Interviewer: One threonine in this site on adenylate isopentenyltransferase offers a binder both backbone and side chain for hydrogen bonding. Our binder is a 64-residue, three-helix miniprotein.

The target sequence is MITTTRRHQQHQKKKKQKIVVIMGPTGSGKSKLSVDLATRFFPSEIINSDKIQVYRGLDITTNKIPMHDRRGVPHHLLGDFPPHSDLTPSAFRSAAASAISAVSSRRNLPLIVGGSNSFIYALAADRFNPASDVFHDTHPDPVCPDLRYDCCFLWVDVSMPVLNHTVSESNSAIRTGLRKAIGVPEFEPYFKKFHPGTNPKEDPVRMAVYEEAVRAIKENTCQLAERQVGKIMRLRNAGWDLRRLDATEVIRAAMKKESCVSDSGESWERQVVEPSVKIVKRFLEE

The starting binder is SYSEEEKKEVLKILFKLIAYIILKGSPNIEKAIEELAELVQKFMKGDKEAYEKLKKEGKAIEDQ

In silico complex, binder last:
């Protein structure tokens, strides 16, 4: 192969710290993939970039990975901030950069994992202006195309129809959540329309209001996923090289209760983990 | 005690947190809802830390 001026120019470029970034919508399996990769690229350390999970408390509600599932991989910025604080994208950029430096000083691979695209952008963009909003709905500011790090972006993608179907199958859980929330006595004046009573069939007005709340919760869930994917696409369209991992069929298969757990695990390994390992291996050899 | 406006704010946050729990597909949905209900009860008793925590998590969901 003829070595060109471009290869010599790339060899002369200042070496940036390598990081792996795992991104994708809520429910796509990002945290599971991060631990699977960390155990393959030992030693690695995980840096959380999900704003919902940075604060102390609500560990089960926010779905923070429990200790036993971490498989000895250190996790940073996970439940580490006081609940009264507001971790801004600027503060995250600073805290995560410090964590990356510490992980790198130990000669360990930093794995950034999370669904908060504003945090990923604030960390990885070479220039970050906190007054700028690159994800604004109507007047988005330009995305910085240059990266602060040598980044390997893994995008765990799940199709919107599959995510929407997961939500539609969640009626029982949504109703359970509403009923437990309604059981707080101080909310009873606000929840009288939603209160199921002892026999909801005898109060069709309350049943209709209850069903409207269920529908609103489902709509909020779908809108969250749509906004997350839209932000990911904005970064990709600005030239960020996002390596897509299609987890749609794995998630679809897991929704079928007749599927055996080992079949789902083999599908995850084959369709998501193995392609991720190949991408990261190639990235690290550069 | 918290104003009626603050209680309505927490109710909206509660709906957003329930939506988040459902979307992520946690195997511990019942425990997640119990944990959340306990926090809301602390808020209703005047606990300022509980109110701030609810507000921050609601904001974090919006910022995803």
């Amino acid at each position: 192969m003829i070595t060109t001026t471009r290869r010599h120019q790339q060899h002369q470029k200042k070496k940036k710290q390598k990081i792996v970034v795992i991104m994708g919508p809520t429910g796509s399996g990002k945290s599971k993939l991060s631990v699977d990769l960390a155990t393959r690229f030992f030693p690695s350390e995980i840096i959380n970039s999900d704003k919902i999970q940075v604060y102390r408390g609500l560990d089960i509600t926010t779905n923070k990975i429990p200790m036993h599932d971490r498989r000895g991989v250190p996790h940073h910025l996970l439940g580490d901030f006081p609940p009264h604080s507001d971790l801004t994208p600027s503060a995250f950029r600073s805290a995560a950069a410090s964590a990356i430096s510490a992980v790198s000083s130990r000669r360990n691979l930093p794995l950034i994992v999370g669904g908060s695209n504003s945090f990923i952008y604030a960390l990885a963009a070479d220039r970050f202006n906190p007054a700028s909003d690159v994800f604004h709905d109507t007047h988005p500011d330009p995305v910085c195309p240059d990266l602060r790090y040598d980044c390997c972006f893994l995008w765990v993608d799940v199709s919107m129809p599959v995510l929407n179907h997961t939500v539609s199958e969640s009626n029982s859980a949504i109703r359970t959540g509403l009923r437990k929330a309604i059981g707080v006595p101080e909310f009873e004046p606000y929840f009288k329309k939603f209160h199921p009573g002892t026999n909801p069939k005898e109060d069709p007005v309350r049943m209709a209001v209850y069903e409207e709340a269920v529908r609103a919760i489902k709509e909020n869930t779908c809108q969250l996923a749509e906004r997350q994917v839209g932000k990911i696409m904005r970064l990709r369209n600005a030239g960020w090289d996002l390596r897509r991992l299609d987890a749609t069929e794995v998630i679809r298969a897991a929704m079928k209760k007749e599927s055996c757990v080992s079949d789902s695990g083999e599908s995850w390994e084959r369709q998501v983990v193995e392609p991720s390992v190949k991408i990261v291996k190639r990235f690290l050899e550069e | 005690s918290y104003s009626e406006e603050e209680k309505k704010e927490v109710l909206k946050i509660l709906f957003k947190l329930i939506a988040y729990i459902i979307l992520k597909g946690s195997p511990n949905i019942e425990k997640a809802i119990e944990e959340l209900a306990e926090l809301v009860q602390k808020f209703m008793k005047g606990d300022k830390e509980a109110y701030e925590k609810l507000k921050k998590e609601g904001k974090a969901i919006e910022d995803q």

How do they meet?

Designer: That threonine, target Thr61, lies against binder helix 2. Helix 1 runs past target Ile217 and Thr26, and helix 3 past target Ile52. Every structure and effect here is a computed prediction, with no binding measurements behind it.

Interviewer: The first round puts leucine in place of binder Ala60, which rests against target Lys51 and Ile52. What happens?

Designer: The predicted effect is positive, and this becomes the working design. Leucine keeps both neighbours and reaches target Tyr55. The added hydrophobic packing probably outweighs losses nearby, including binder Asp63's salt bridge to target Lys51.

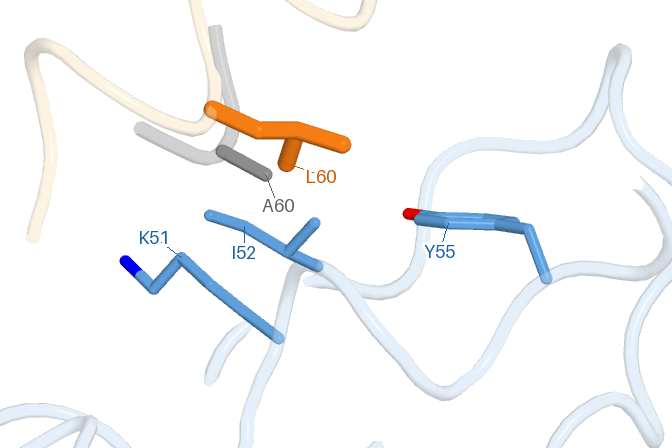
Leucine (orange) in place of binder Ala60 (gray), with target Lys51, Ile52 and Tyr55 in blue. Throughout, dashed lines are the polar contacts of just the one model drawn; only those that persist from model to model count as bonds in the text.

Interviewer: Binder Lys24, on helix 1, touches target Thr26 and Asn63 and forms a salt bridge with Asp50. What about alanine in its place?

Designer: It is predicted to stabilize the complex greatly, and is kept. Alanine retains only the Asn63 contact, while binder Ile61 gains a backbone hydrogen bond to target Arg227. Fitting lysine here may cost more than its salt bridge repays.

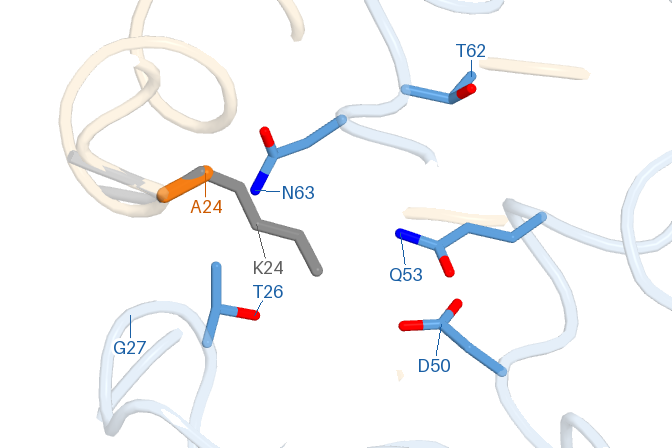
Alanine in place of binder Lys24, near target Thr26, Asp50 and Asn63.

Interviewer: And threonine in place of binder Glu62, on helix 3, whose backbone hydrogen-bonds to target Arg227?

Designer: The prediction hardly moves, so glutamate stays. Threonine only grazes Arg227, and binder Ile61 loses its bond there too, suggesting these bonds add little.

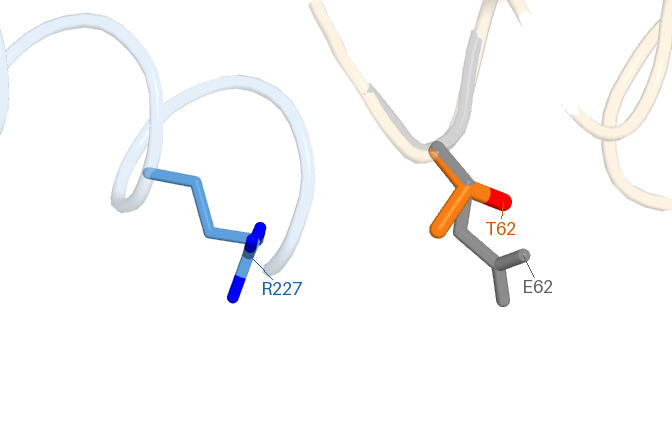
Threonine in place of binder Glu62, beside target Arg227.

Interviewer: Next come valine in place of binder Asn28 and lysine in place of binder Glu34. The loop asparagine brushes target Ile60; the helix 2 glutamate pairs with target Lys180.

Designer: Together they are predicted to be neutral, and neither is kept. Valine still just brushes Ile60, and lysine finds no stable partner. The lost salt bridge seems dispensable, as exposed ones often are.

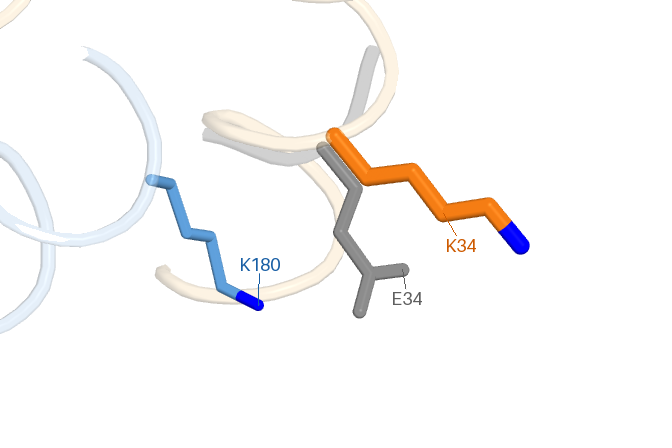
Lysine in place of binder Glu34, with target Lys180.

Interviewer: What about proline in place of binder Ala37, with phenylalanine in place of binder Met44? On helix 2, the alanine skims target Lys180, and the methionine lies against target Val184, Glu186 and Phe187.

Designer: The pair is expected to hurt badly and is dropped. Phenylalanine trades Val184 for target Tyr190, proline skims Lys180 and Val184, and binder Glu35 loses hold of target Ile60. Proline may distort the helix, though neither replacement is tested alone.

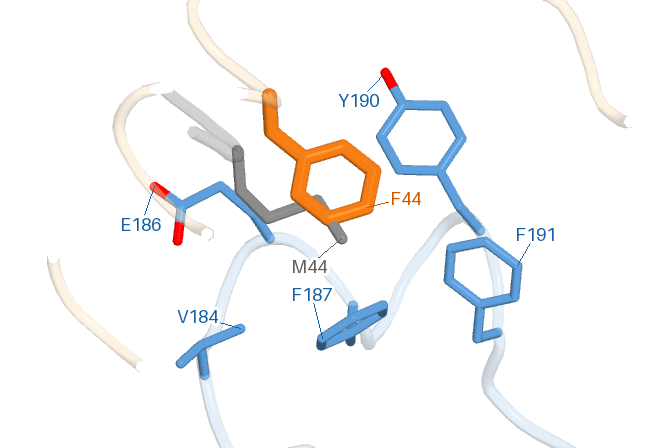
Phenylalanine in place of binder Met44, near target Val184, Glu186, Phe187 and Tyr190.

Interviewer: On helix 1, binder Leu23 sits among target Thr26, Thr221, Leu224 and Ala225. How does valine fare in its place?

Designer: No real change is predicted, and leucine remains. Valine reaches only Thr26 and Thr221, so leucine's longer reach appears unnecessary.

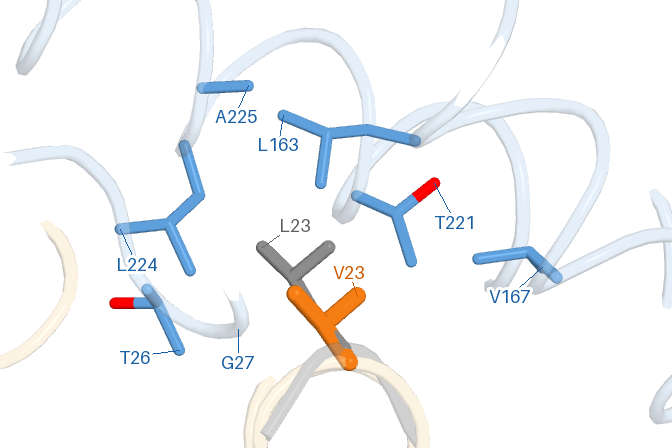
Valine in place of binder Leu23, among target Thr26, Thr221, Leu224 and Ala225.

Interviewer: And leucine in place of binder Ala24, which touches only target Asn63?

Designer: The predicted effect is strongly negative, so alanine stays. Leucine adds contact with target Thr26, but binder Tyr20 loses its hydrogen bond to the backbone of target Thr62. With lysine and leucine both far behind alanine, limited room is the likely explanation.

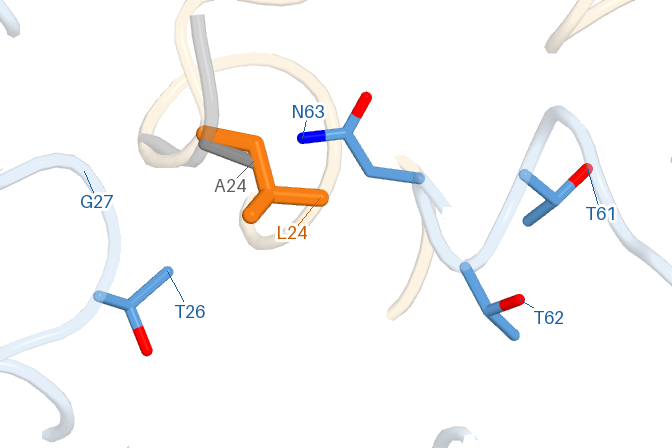
Leucine in place of binder Ala24, near target Thr26, Thr62 and Asn63.

Interviewer: What of leucine in place of binder Ile33, which meets target Gly177 from helix 2?

Designer: It is expected to make little difference and is not adopted. Leucine also reaches target Thr176 and Lys180, but either hydrophobic shape apparently serves.

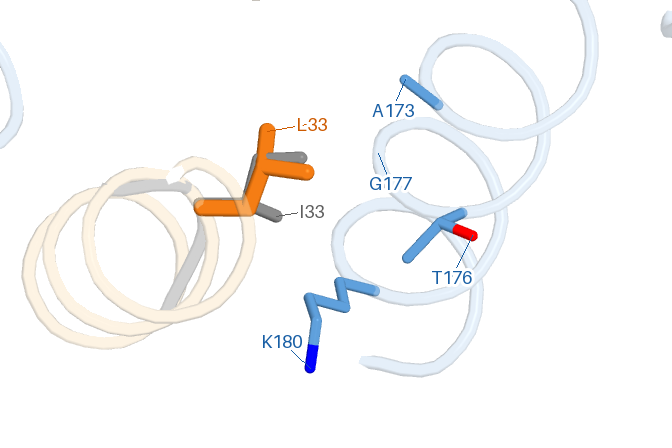
Leucine in place of binder Ile33, facing target Thr176, Gly177 and Lys180.

Interviewer: This round puts glutamine in place of binder Phe15 and serine in place of binder Leu23, both on helix 1. The phenylalanine contacts target Leu178, Ala213 and Ile217, and the leucine still sits between target Thr26 and the Thr221 helix.

Designer: The combination is predicted to stabilize the complex, and both join the working design. Glutamine keeps Ala213 and Ile217, serine scarcely reaches its neighbours, and binder Gln41 picks up target Val184. The contacts don't readily explain the gain, and neither replacement can be credited alone.

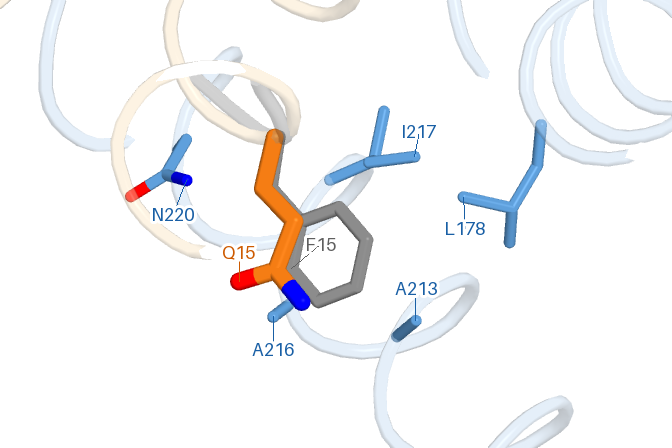
Glutamine in place of binder Phe15, near target Leu178, Ala213 and Ile217.

Interviewer: How about glutamine in place of binder Met44, against target Val184, Glu186 and Phe187?

Designer: The predicted effect is neutral, so methionine stays. Glutamine exchanges Phe187 for target Pro185, suggesting this patch also accepts a flexible polar chain.

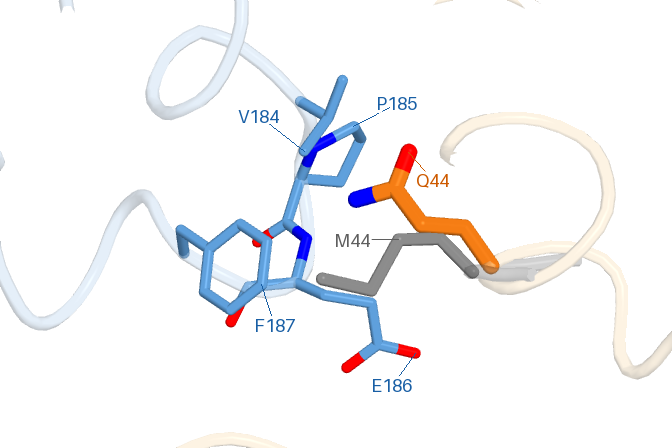
Glutamine in place of binder Met44, alongside target Val184 through Phe187.

Interviewer: Binder Glu35, on helix 2, leans on target Leu58 and Ile60, and hydrogen-bonds to the target backbone from Asp59 to Thr61 and to Thr61's side chain. What does leucine do in its place?

Designer: It is expected to hurt and is discarded. Only the packing against Ile60 survives, and binder Ala32 loses its backbone bond to Thr61. Leucine's side chain cannot accept hydrogen bonds, which probably leaves those target groups unsatisfied.

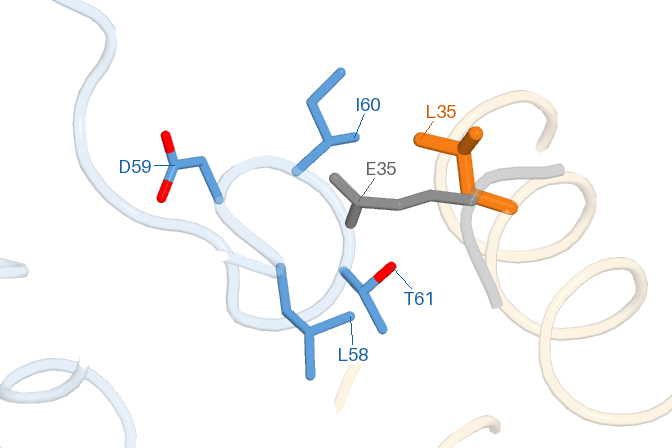
Leucine in place of binder Glu35, beside target Leu58 through Thr61.

Interviewer: And tyrosine in place of that same Glu35, together with tyrosine in place of binder Leu17, which grazes target Thr61 from helix 1?

Designer: They are predicted to destabilize the complex severely, so neither stays. Binder Tyr17 settles against Thr61, but Tyr35 touches only target Ile60. Losing glutamate's hydrogen bonds probably contributes, and either ring could add crowding.

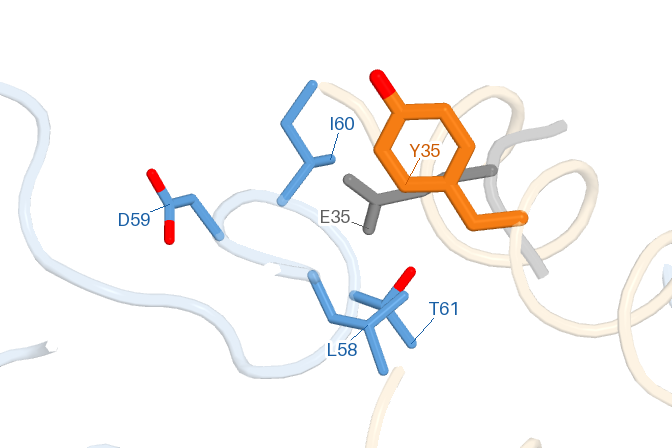
Tyrosine in place of binder Glu35, beside target Leu58 through Thr61.

Interviewer: Binder Leu36, on helix 2, also has a glancing contact with target Thr61. What happens with tyrosine in its place?

Designer: The predicted effect is negative, and leucine is retained. Tyrosine presses against Thr61, while binder Gln15 loses target Ala213 and binder Leu39 loses target Leu58. The larger ring may nudge the helices out of position.

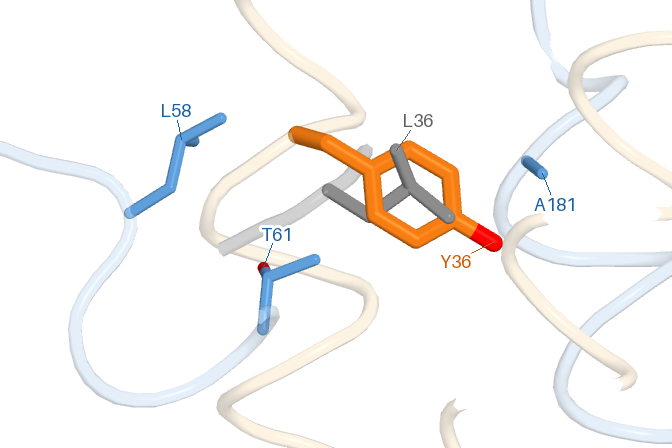
Tyrosine in place of binder Leu36, near target Leu58, Thr61 and Ala181.

Interviewer: Consider isoleucine in place of binder Leu17, near target Thr61, plus proline in place of binder Lys56. That helix 3 lysine lies on target Tyr55 and hydrogen-bonds to the target backbone at Pro83 and Ser85.

Designer: This is expected to hurt greatly, and both are left out. Isoleucine still only grazes Thr61, proline makes no lasting contact, and binder Leu60 loses target Ile52. Lost bonds and a disturbed helix are plausible causes, though isoleucine's share is unknown.

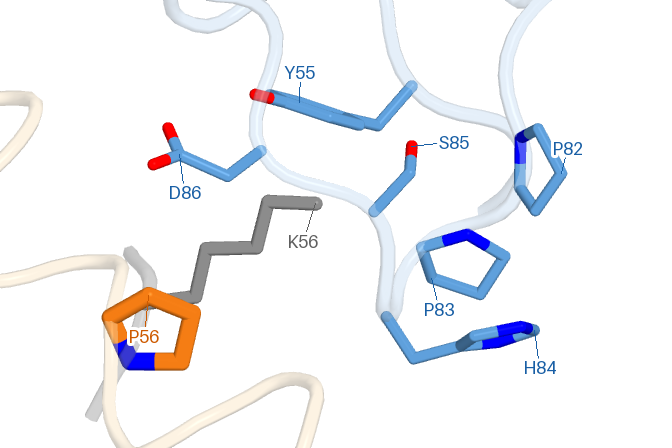
Proline in place of binder Lys56, near target Tyr55, Pro83 and Ser85.

Interviewer: Which design comes out best overall?

Designer: The binder carrying Gln15, Ser23, Ala24 and Leu60, predicted to form a far more stable complex than the starting one, with a confidently modelled interface.

Its sequence is SYSEEEKKEVLKILQKLIAYIISAGSPNIEKAIEELAELVQKFMKGDKEAYEKLKKEGKLIEDQ

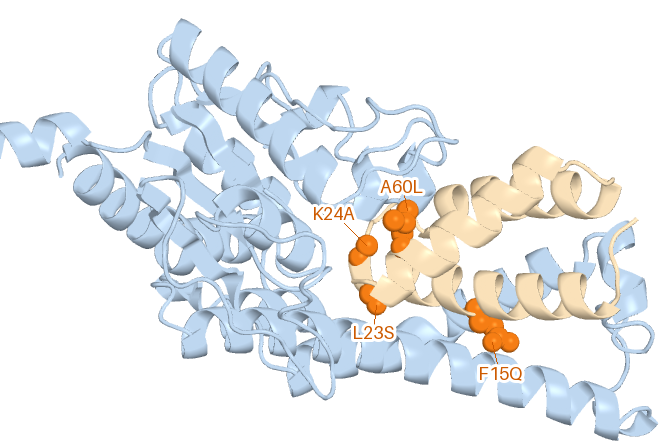
The whole final complex, target pale blue and binder pale orange, with side chains changed from the start as orange spheres.

Interviewer: So what does this target want from a binder?

Designer: The predictions favor a hydrogen-bond acceptor like glutamate at binder position 35, facing target Asp59 through Thr61; a small side chain at 24, beside target Asn63; and a hydrophobic one like leucine at 60, reaching target Tyr55. Binder Ile18, Ala19, Tyr20 and Ile22 supply packing, though none is varied, and Lys56 seems worth keeping for its bonds to the target backbone. Glutamine at binder position 15 and serine at 23 are favored as a pair, while 33, 44 and 62 tolerate some change.

The predictions disfavor bulk at binder position 24, tyrosine at 36 and giving up Glu35's hydrogen bonds. Proline within the helices also looks risky, although it appears only in paired replacements.